# Tuning a minibinder against a MarR family regulator

The target is a MarR family DNA-binding transcriptional regulator from Pseudomonadota.

Target sequence: MDYSNTSTALQESGNAATDYDVSAQVGHLLRKAYQRHLAIFGQTIGDPKLTSVQFAVLSASLRLGPSSMSDLGKATAIDAATVRGIIERLRTRELIELTTNLDDRRKSAVVLTDQGRRLVEDTTPAAQRVSDLTMNDLNDVERVAVLFLLRKLCAAESS

Starting minibinder: SGEEQLYDLLGGITRLSDQEAFLKELALQPPRQIPSLHPIFKRVRRRREREGATPEEQAFLDGIERVFRERIARDRAAEREARRRGR

Predicted complex (target, then binder):
């Protein structure tokens, strides 16, 4: 009498690990869609030194005006350590500067330079084309649907 | 077709919070897509109304039409301003 074969047979007949297809999962599809977006951004933006996340931070800074690194991180959905590194690179390129507010003691504000403002203004039309190209294979109804569904996915974390 | 896709999409947007989010997203669409989308929404609206829209469904359809009317008016005003400056 050997009971061990029952356990083995159940394992062989329904192994979730071998039936899992990563290519069918939403996480995989989101990563591929984002990789497509990044490739199109690089080909379209017109400044070979400007990355998608650098543009996002510059664009947020233009919209918000003088603002903290924390506010820029929130506005761009970039974590604090990464946004700090992006800001240092933008500062080295002289696209932003850090100022100290004596009324708020020790608090630095991120401010666009004239060069940074011009770069954002000059590249924004290309950034708008990046969105259109990323969705090029979608019809107008599908574009509304995909954006609506993506926002719904992002909002679900508030329970 | 775009009409059938939209019919199915709207049929799945039944919660008030989802309807509000859809109206916001629709309002954010680029100006060139508004004239393309509006006729499709009008056909789906008429179809749903013929099928006997509930009061909640009708309020959602009315909200959609309100977004289109506001966007069309806003986009035409911006176009007139741009032409006046370009003269």
């Amino acid at each position: 009498m050997d009971y061990s074969n029952t356990s083995t047979a159940l394992q062989e007949s329904g192994n979730a690990a071998t039936d899992y297809d990563v290519s069918a999962q939403v996480g995989h599809l989101l990563r591929k869609a984002y990789q497509r977006h990044l490739a199109i951004f690089g080909q379209t933006i017109g400044d070979p030194k400007l990355t998608s996340v650098q543009f996002a931070v510059l664009s947020a800074s233009l919209r918000l005006g003088p603002s903290s690194m924390s506010d820029l991180g929130k506005a761009t959905a970039i974590d604090a350590a990464t946004v700090r590194g992006i800001i240092e690179r933008l500062r080295t390129r002289e696209l932003i500067e850090l100022t100290t507010n004596l009324d708020d003691r020790r608090k630095s504000a991120v401010v666009l330079t004239d060069q940074g403002r011009r770069l954002v203004e000059d590249t924004t039309p290309a950034a708008q084309r990046v969105s259109d190209l990323t969705m090029n294979d979608l019809n107008d109804v599908e574009r509304v649907a995909v954006l609506f569904l993506l926002r719904k996915l992002c909002a679900a974390e508030s329970s | 077709s775009g009409e059938e896709q939209l019919y199915d999409l709207l049929g799945g947007i039944t919660r008030l919070s989802d309807q509000e989010a859809f109206l916001k997203e629709l309002a954010l669409q680029p100006p060139r897509q508004i004239p393309s989308l509006h006729p499709i929404f009008k056909r789906v609206r008429r179809r749903r109304e013929r099928e006997g829209a509930t009061p909640e469904e009708q309020a959602f359809l009315d909200g959609i039409e309100r977004v289109f009317r506001e966007r069309i008016a806003r986009d035409r005003a911006a176009e007139r301003e741009a032409r006046r400056r370009g003269r």

Every structure and binding effect here is a model prediction, so experiments might tell a different story.

## Around the target's D140, V141 and V144

The first mutant changes the binder's D to Q at position 18, Q to L at 29, Q to E at 33 and L to K at 37. The prediction is a large regression from the starting design.

Originally, binder D18 forms a salt bridge with target K152, and Q29, in a binder loop, rests on target V144. On binder helix 3, Q33 and L37 lie against target D140, with L37 also reaching target V141. The mutant cannot be placed reliably on the target. Losing the salt bridge, putting an acid beside an aspartate and putting a charge on a valine could each contribute.

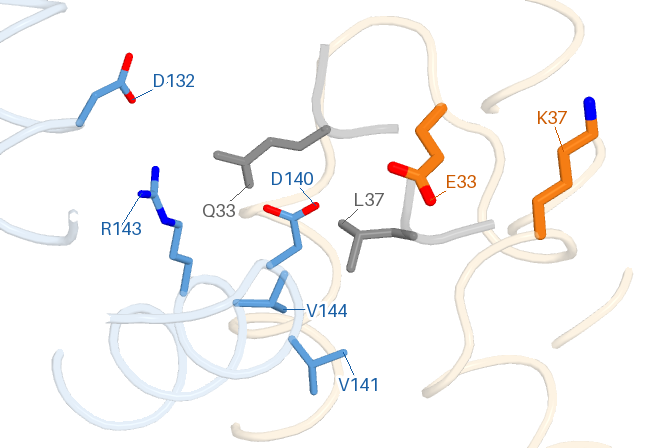
L to K at position 37 and Q to E at 33, overlaid on the earlier pose, with old side chains gray, new ones orange and target D132, D140, V141, R143 and V144 blue. These views use one predicted model apiece and draw its polar contacts as dashes; some don't hold up in repeat predictions, and the text doesn't count them.

Next come G to F at position 2, Q to V at 29, R to L at 32 and Q to Y at 33. Against the starting design, this mutant is predicted to be far worse. Leucine cannot keep the salt bridge from binder R32 to target D132, and the side chains facing target V144 and D140 change shape. No dependable binding pose emerges, and the four effects cannot be separated.

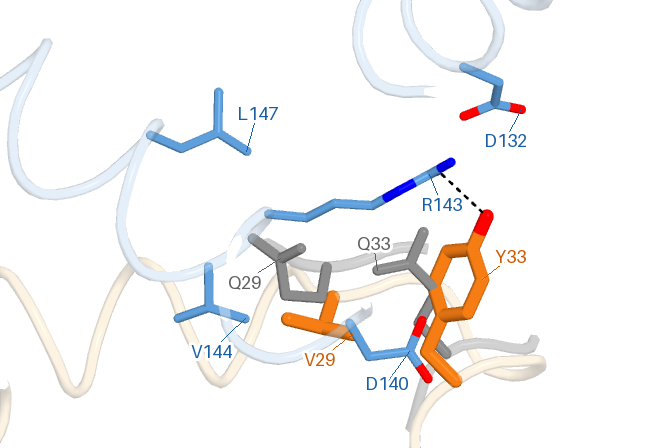
Q to Y at position 33 and Q to V at 29, with target D132, D140, R143, V144 and L147.

On its own, G to Y at position 2 seems to hurt predicted binding. The glycine, near the start of binder helix 1, only grazes target V141, and with tyrosine the binder's placement becomes uncertain. An aromatic ring may be hard to accommodate here.

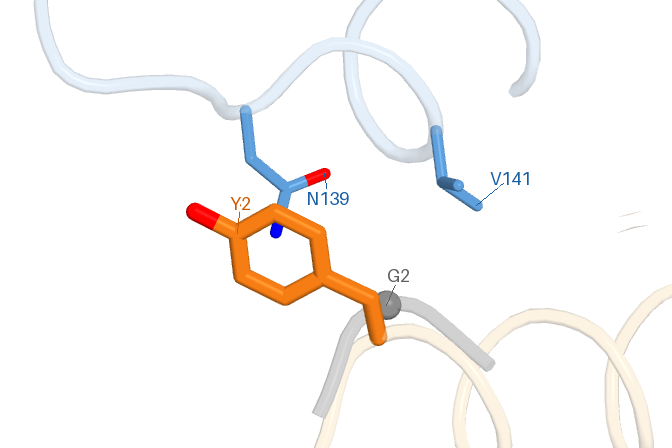
G to Y at position 2, with target N139 and V141.

Combining L to V at position 6, F to R at 22, E to A at 25 and Q to D at 33 gives what is expected to be a much worse binder. In the starting design, binder L6 touches target V141 and binder F22 meets target F148. Binder E25 lies along target L147 and F148 and pairs with R151. The mutant has no convincing pose, plausibly because it strips away both nonpolar packing and a salt bridge while adding an acid near target D140.

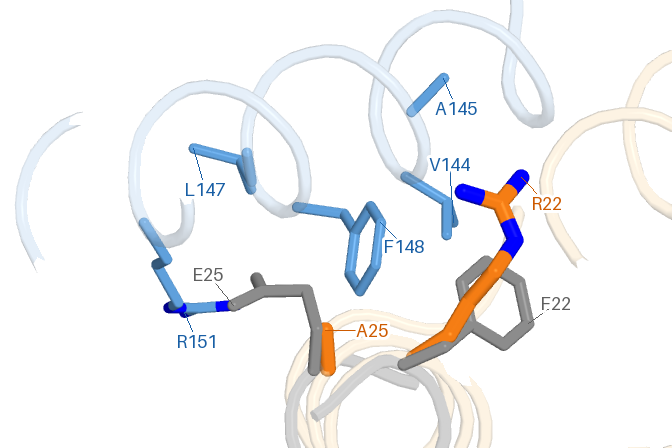
E to A at position 25 and F to R at 22, with target V144, A145, L147, F148 and R151.

Q to H at position 29 is, by itself, a large computed regression from the starting design. The loop's glutamine sits against target V144, whereas the histidine version finds no clear placement. A rigid ring may suit this spot less well than a flexible amide.

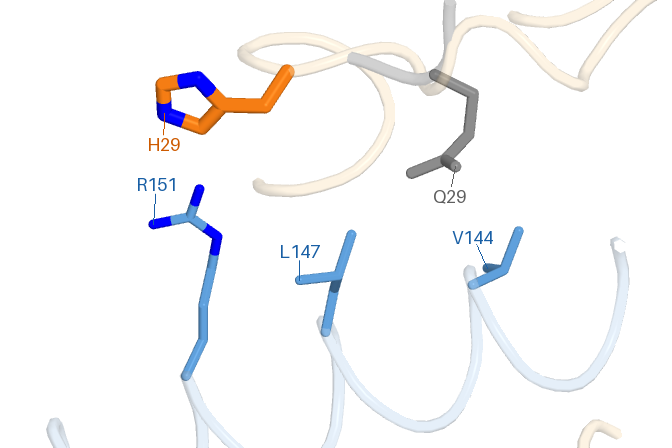
Q to H at position 29, overlaid on the earlier pose, with target V144, L147 and R151.

Compared with the starting design, S to A at position 36 is predicted to be better. On binder helix 3, the serine's hydrogen bond to target D140 gives way to simple packing, while binder Q33 gains a hydrogen bond to that aspartate's backbone. This bond, or alanine's preference for helices, may explain the gain, even though binder R15 now sits near the like-charged target K152. This mutant becomes the best design so far.

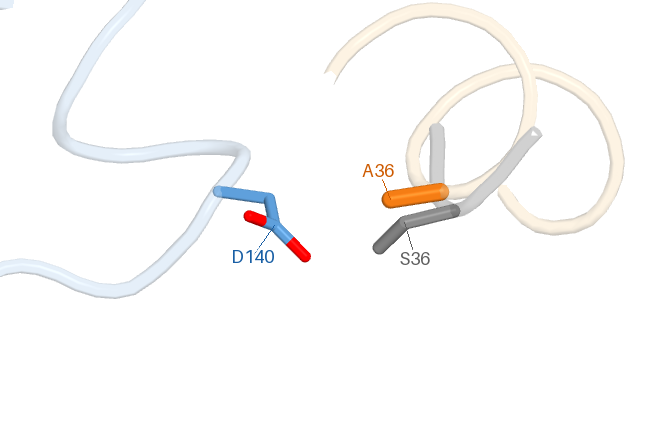
S to A at position 36, with target D140.

Added to that design, Q to M at position 29 appears to hurt modelled binding badly. Methionine keeps the contact with target V144 and also reaches R143. Elsewhere, though, binder Q5 stops packing against target E142, and target D140 loses both its backbone hydrogen bond from binder Q33 and its contact with binder A36. The extra local contact seems to come at the expense of the wider fit, so glutamine stays.

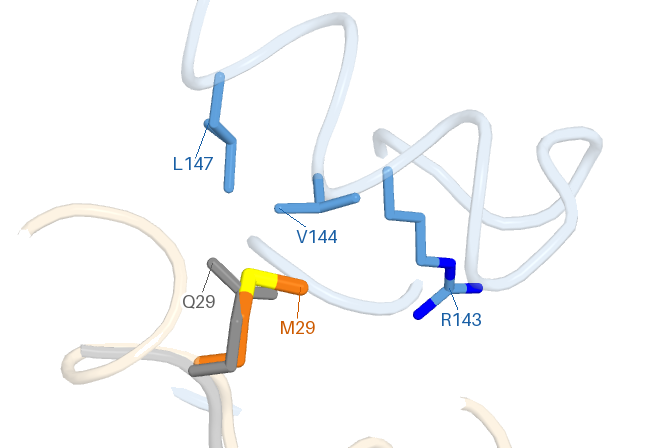
Q to M at position 29, with target R143, V144 and L147.

## Helix 2 and its neighbours along the target helix

A to L at position 21 makes a better binder in the prediction. The alanine on binder helix 2 hardly reaches target F148, but leucine settles against target F148, R151 and K152. Arginine and lysine have long hydrocarbon stems beneath their charged tips, so leucine probably fills a partly nonpolar space between them and the ring. L21 joins A36 in the best design so far.

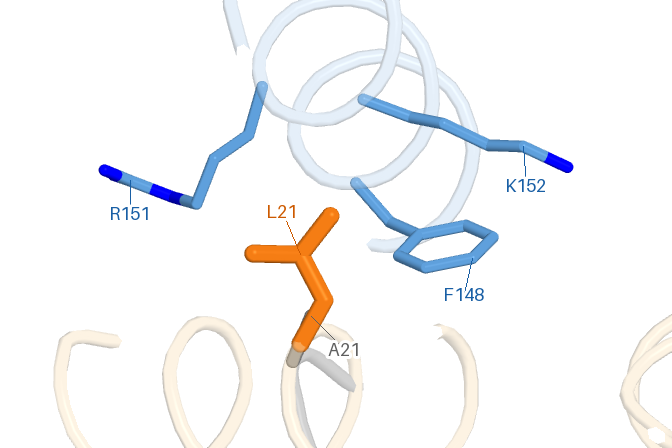
A to L at position 21, with target F148, R151 and K152.

The next mutant carries Q to L at position 5, R to M at 32, A to H at 36 and L to M at 37. It is modelled as a steep step down from the best design so far. Leucine cannot make binder Q5's hydrogen bonds to target N139 and E142, nor can methionine replace binder R32's salt bridge to target D132. The other two mutations alter side chains lying against target D140. Without a trustworthy pose, the blame cannot be narrowed down.

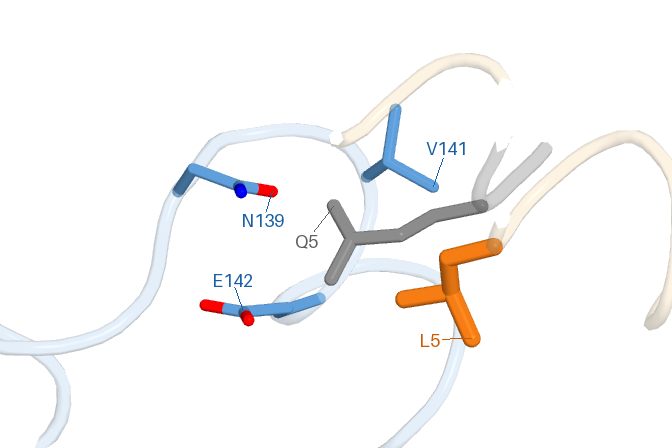
Q to L at position 5, with target N139, V141 and E142.

Set against the best design so far, K to E at position 24 is computed to be about equivalent. Binder K24 sits near the positive charge of target R151, so reversing its charge should ease repulsion. The glutamate only brushes that arginine, however, and forms no salt bridge, which may be why little changes. Binder L21 picks up a contact with target A155, but the mutation is not kept.

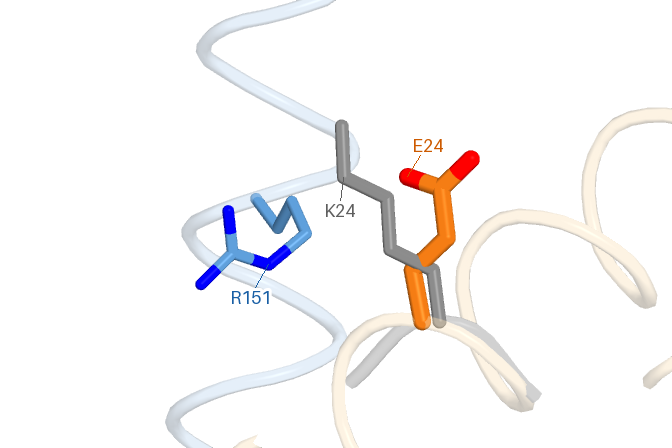
K to E at position 24, with target R151.

E to Q at position 25 seems to weaken predicted binding. Glutamine preserves the packing against target L147 and F148, but the salt bridge to target R151 becomes a hydrogen bond. Binder K24 gains contact with that arginine, while binder Q33 loses its hold on target D140. Either loss could matter in this setting, and the best design so far is unchanged.

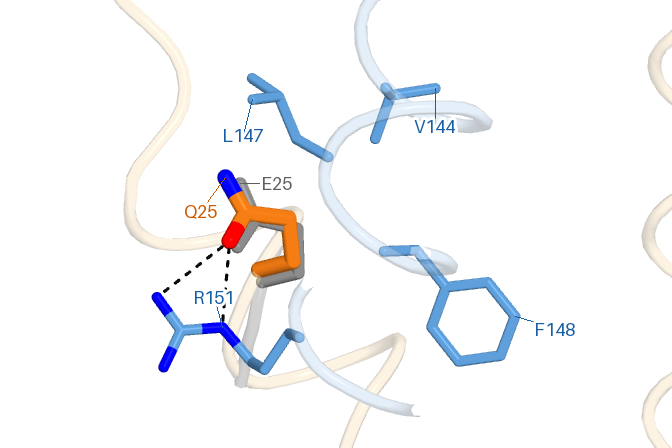
E to Q at position 25, with target V144, L147, F148 and R151.

Together, L to I at position 6, D to K at 18, K to N at 24 and A to L at 36 yield a far poorer predicted binder. Its placement is unresolved, so the new contacts are unknown. One suspect is binder position 18, where a salt bridge with target K152 is exchanged for a like charge, although no mutant tests that change alone.

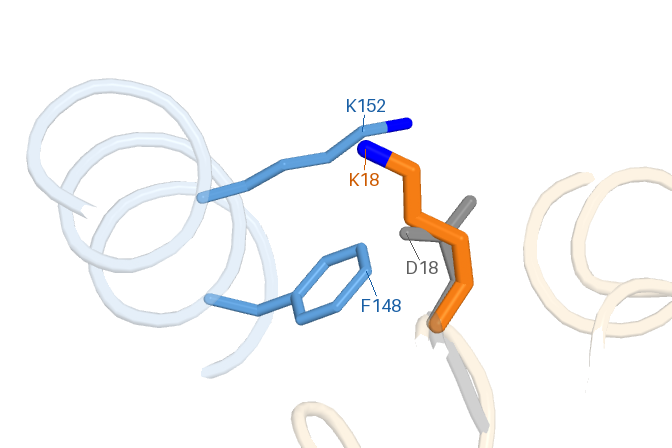
D to K at position 18, overlaid on the earlier pose, with target F148 and K152.

## The target's N139 and R151

G to Q at position 2 brings essentially no predicted change from the best design so far. Where glycine scarcely meets target V141, glutamine lies against target N139 and V141 and hydrogen bonds to the backbone of D140 and V141. Binder K24 also gains packing with target R151. These added contacts do not explain the flat result, and the mutant is set aside.

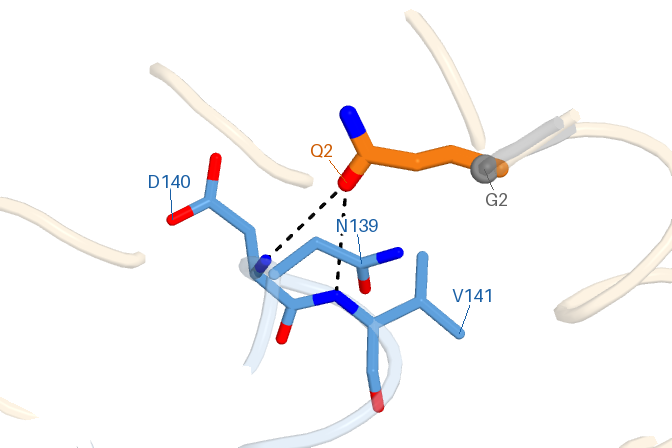
G to Q at position 2, with target N139, D140 and V141.

Relative to the best design so far, E to R at position 25 is predicted to be far worse. The binder's glutamate pairs with target R151, and the arginine version has no reliable pose. A longer, positive side chain would probably repel that partner, which fits the milder penalty for neutral glutamine.

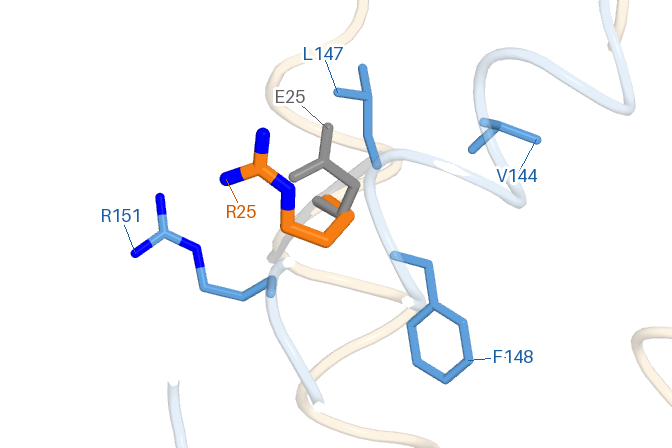
E to R at position 25, with target V144, L147, F148 and R151.

Another mutant combines G to Q at position 2, D to A at 8, E to Q at 25 and A to S at 36. The set seems to help predicted binding, and all four mutations are kept.

Binder Q2 rests on target N139 and V141. Binder Q25 lies against target L147, F148 and R151, with a hydrogen bond replacing the salt bridge, and the restored binder S36 again hydrogen bonds to target D140. Binder L9 gains target F148, while binder Q33 loses its backbone bond to target D140 and binder L37 leaves target V144.

Position 8 has no lasting contact with the target before or after. Individually, Q2 is neutral, Q25 is worse and S36 trails alanine, so the gain may come from the combination or from an indirect effect of A8. The contacts do not settle which.

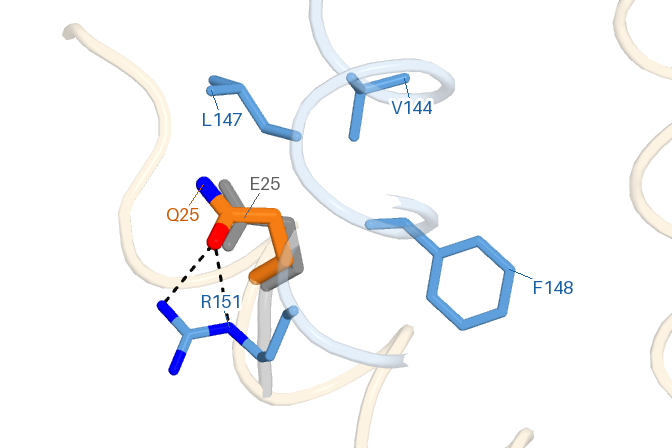
E to Q at position 25, with target V144, L147, F148 and R151.

## The whole interface

That mutant is the best design overall, with a confidently modelled interface and far better predicted binding than the start. Its net mutations are G to Q at position 2, D to A at 8, A to L at 21 and E to Q at 25.

Final sequence: SQEEQLYALLGGITRLSDQELFLKQLALQPPRQIPSLHPIFKRVRRRREREGATPEEQAFLDGIERVFRERIARDRAAEREARRRGR

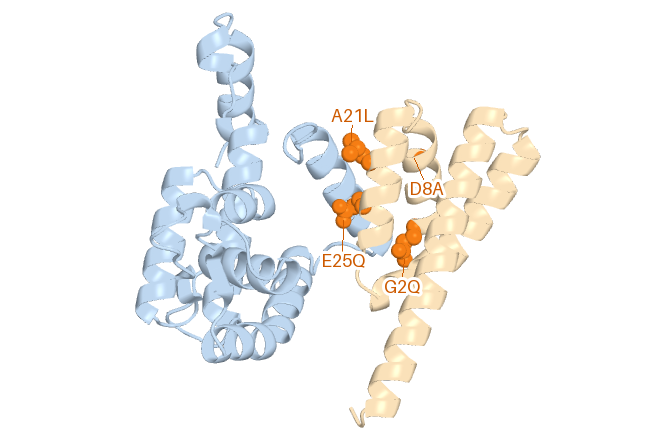
The final complex, with the target pale blue, the binder pale orange and side chains that differ from the start as orange spheres.

The predictions favor a binder that covers the nonpolar face of the target helix. Binder L6, L37 and I40 surround target V141, while binder L9, I13, L21 and F22 gather around target F148. Leucine at position 21 has the clearest support, since it helps on its own.

Around that core, they favor matched polar side chains: binder Q5 for target N139 and E142, an acid at 18 for target K152, and arginine at 32 for a target aspartate (D132 initially, D140 in the final design). Position 25 suits a residue that can both pack and bond to target R151, either glutamate or, alongside the other final mutations, glutamine. Position 29 does best as glutamine, and position 36 as a small alanine or serine, depending on context.

The predictions disfavor tyrosine at binder position 2, arginine at 25, and histidine or methionine at 29. They also disfavor exchanging several established contacts for very different chemistry at once. Extra contacts at one position are no guarantee of better predicted binding, so judge each mutation across the whole interface.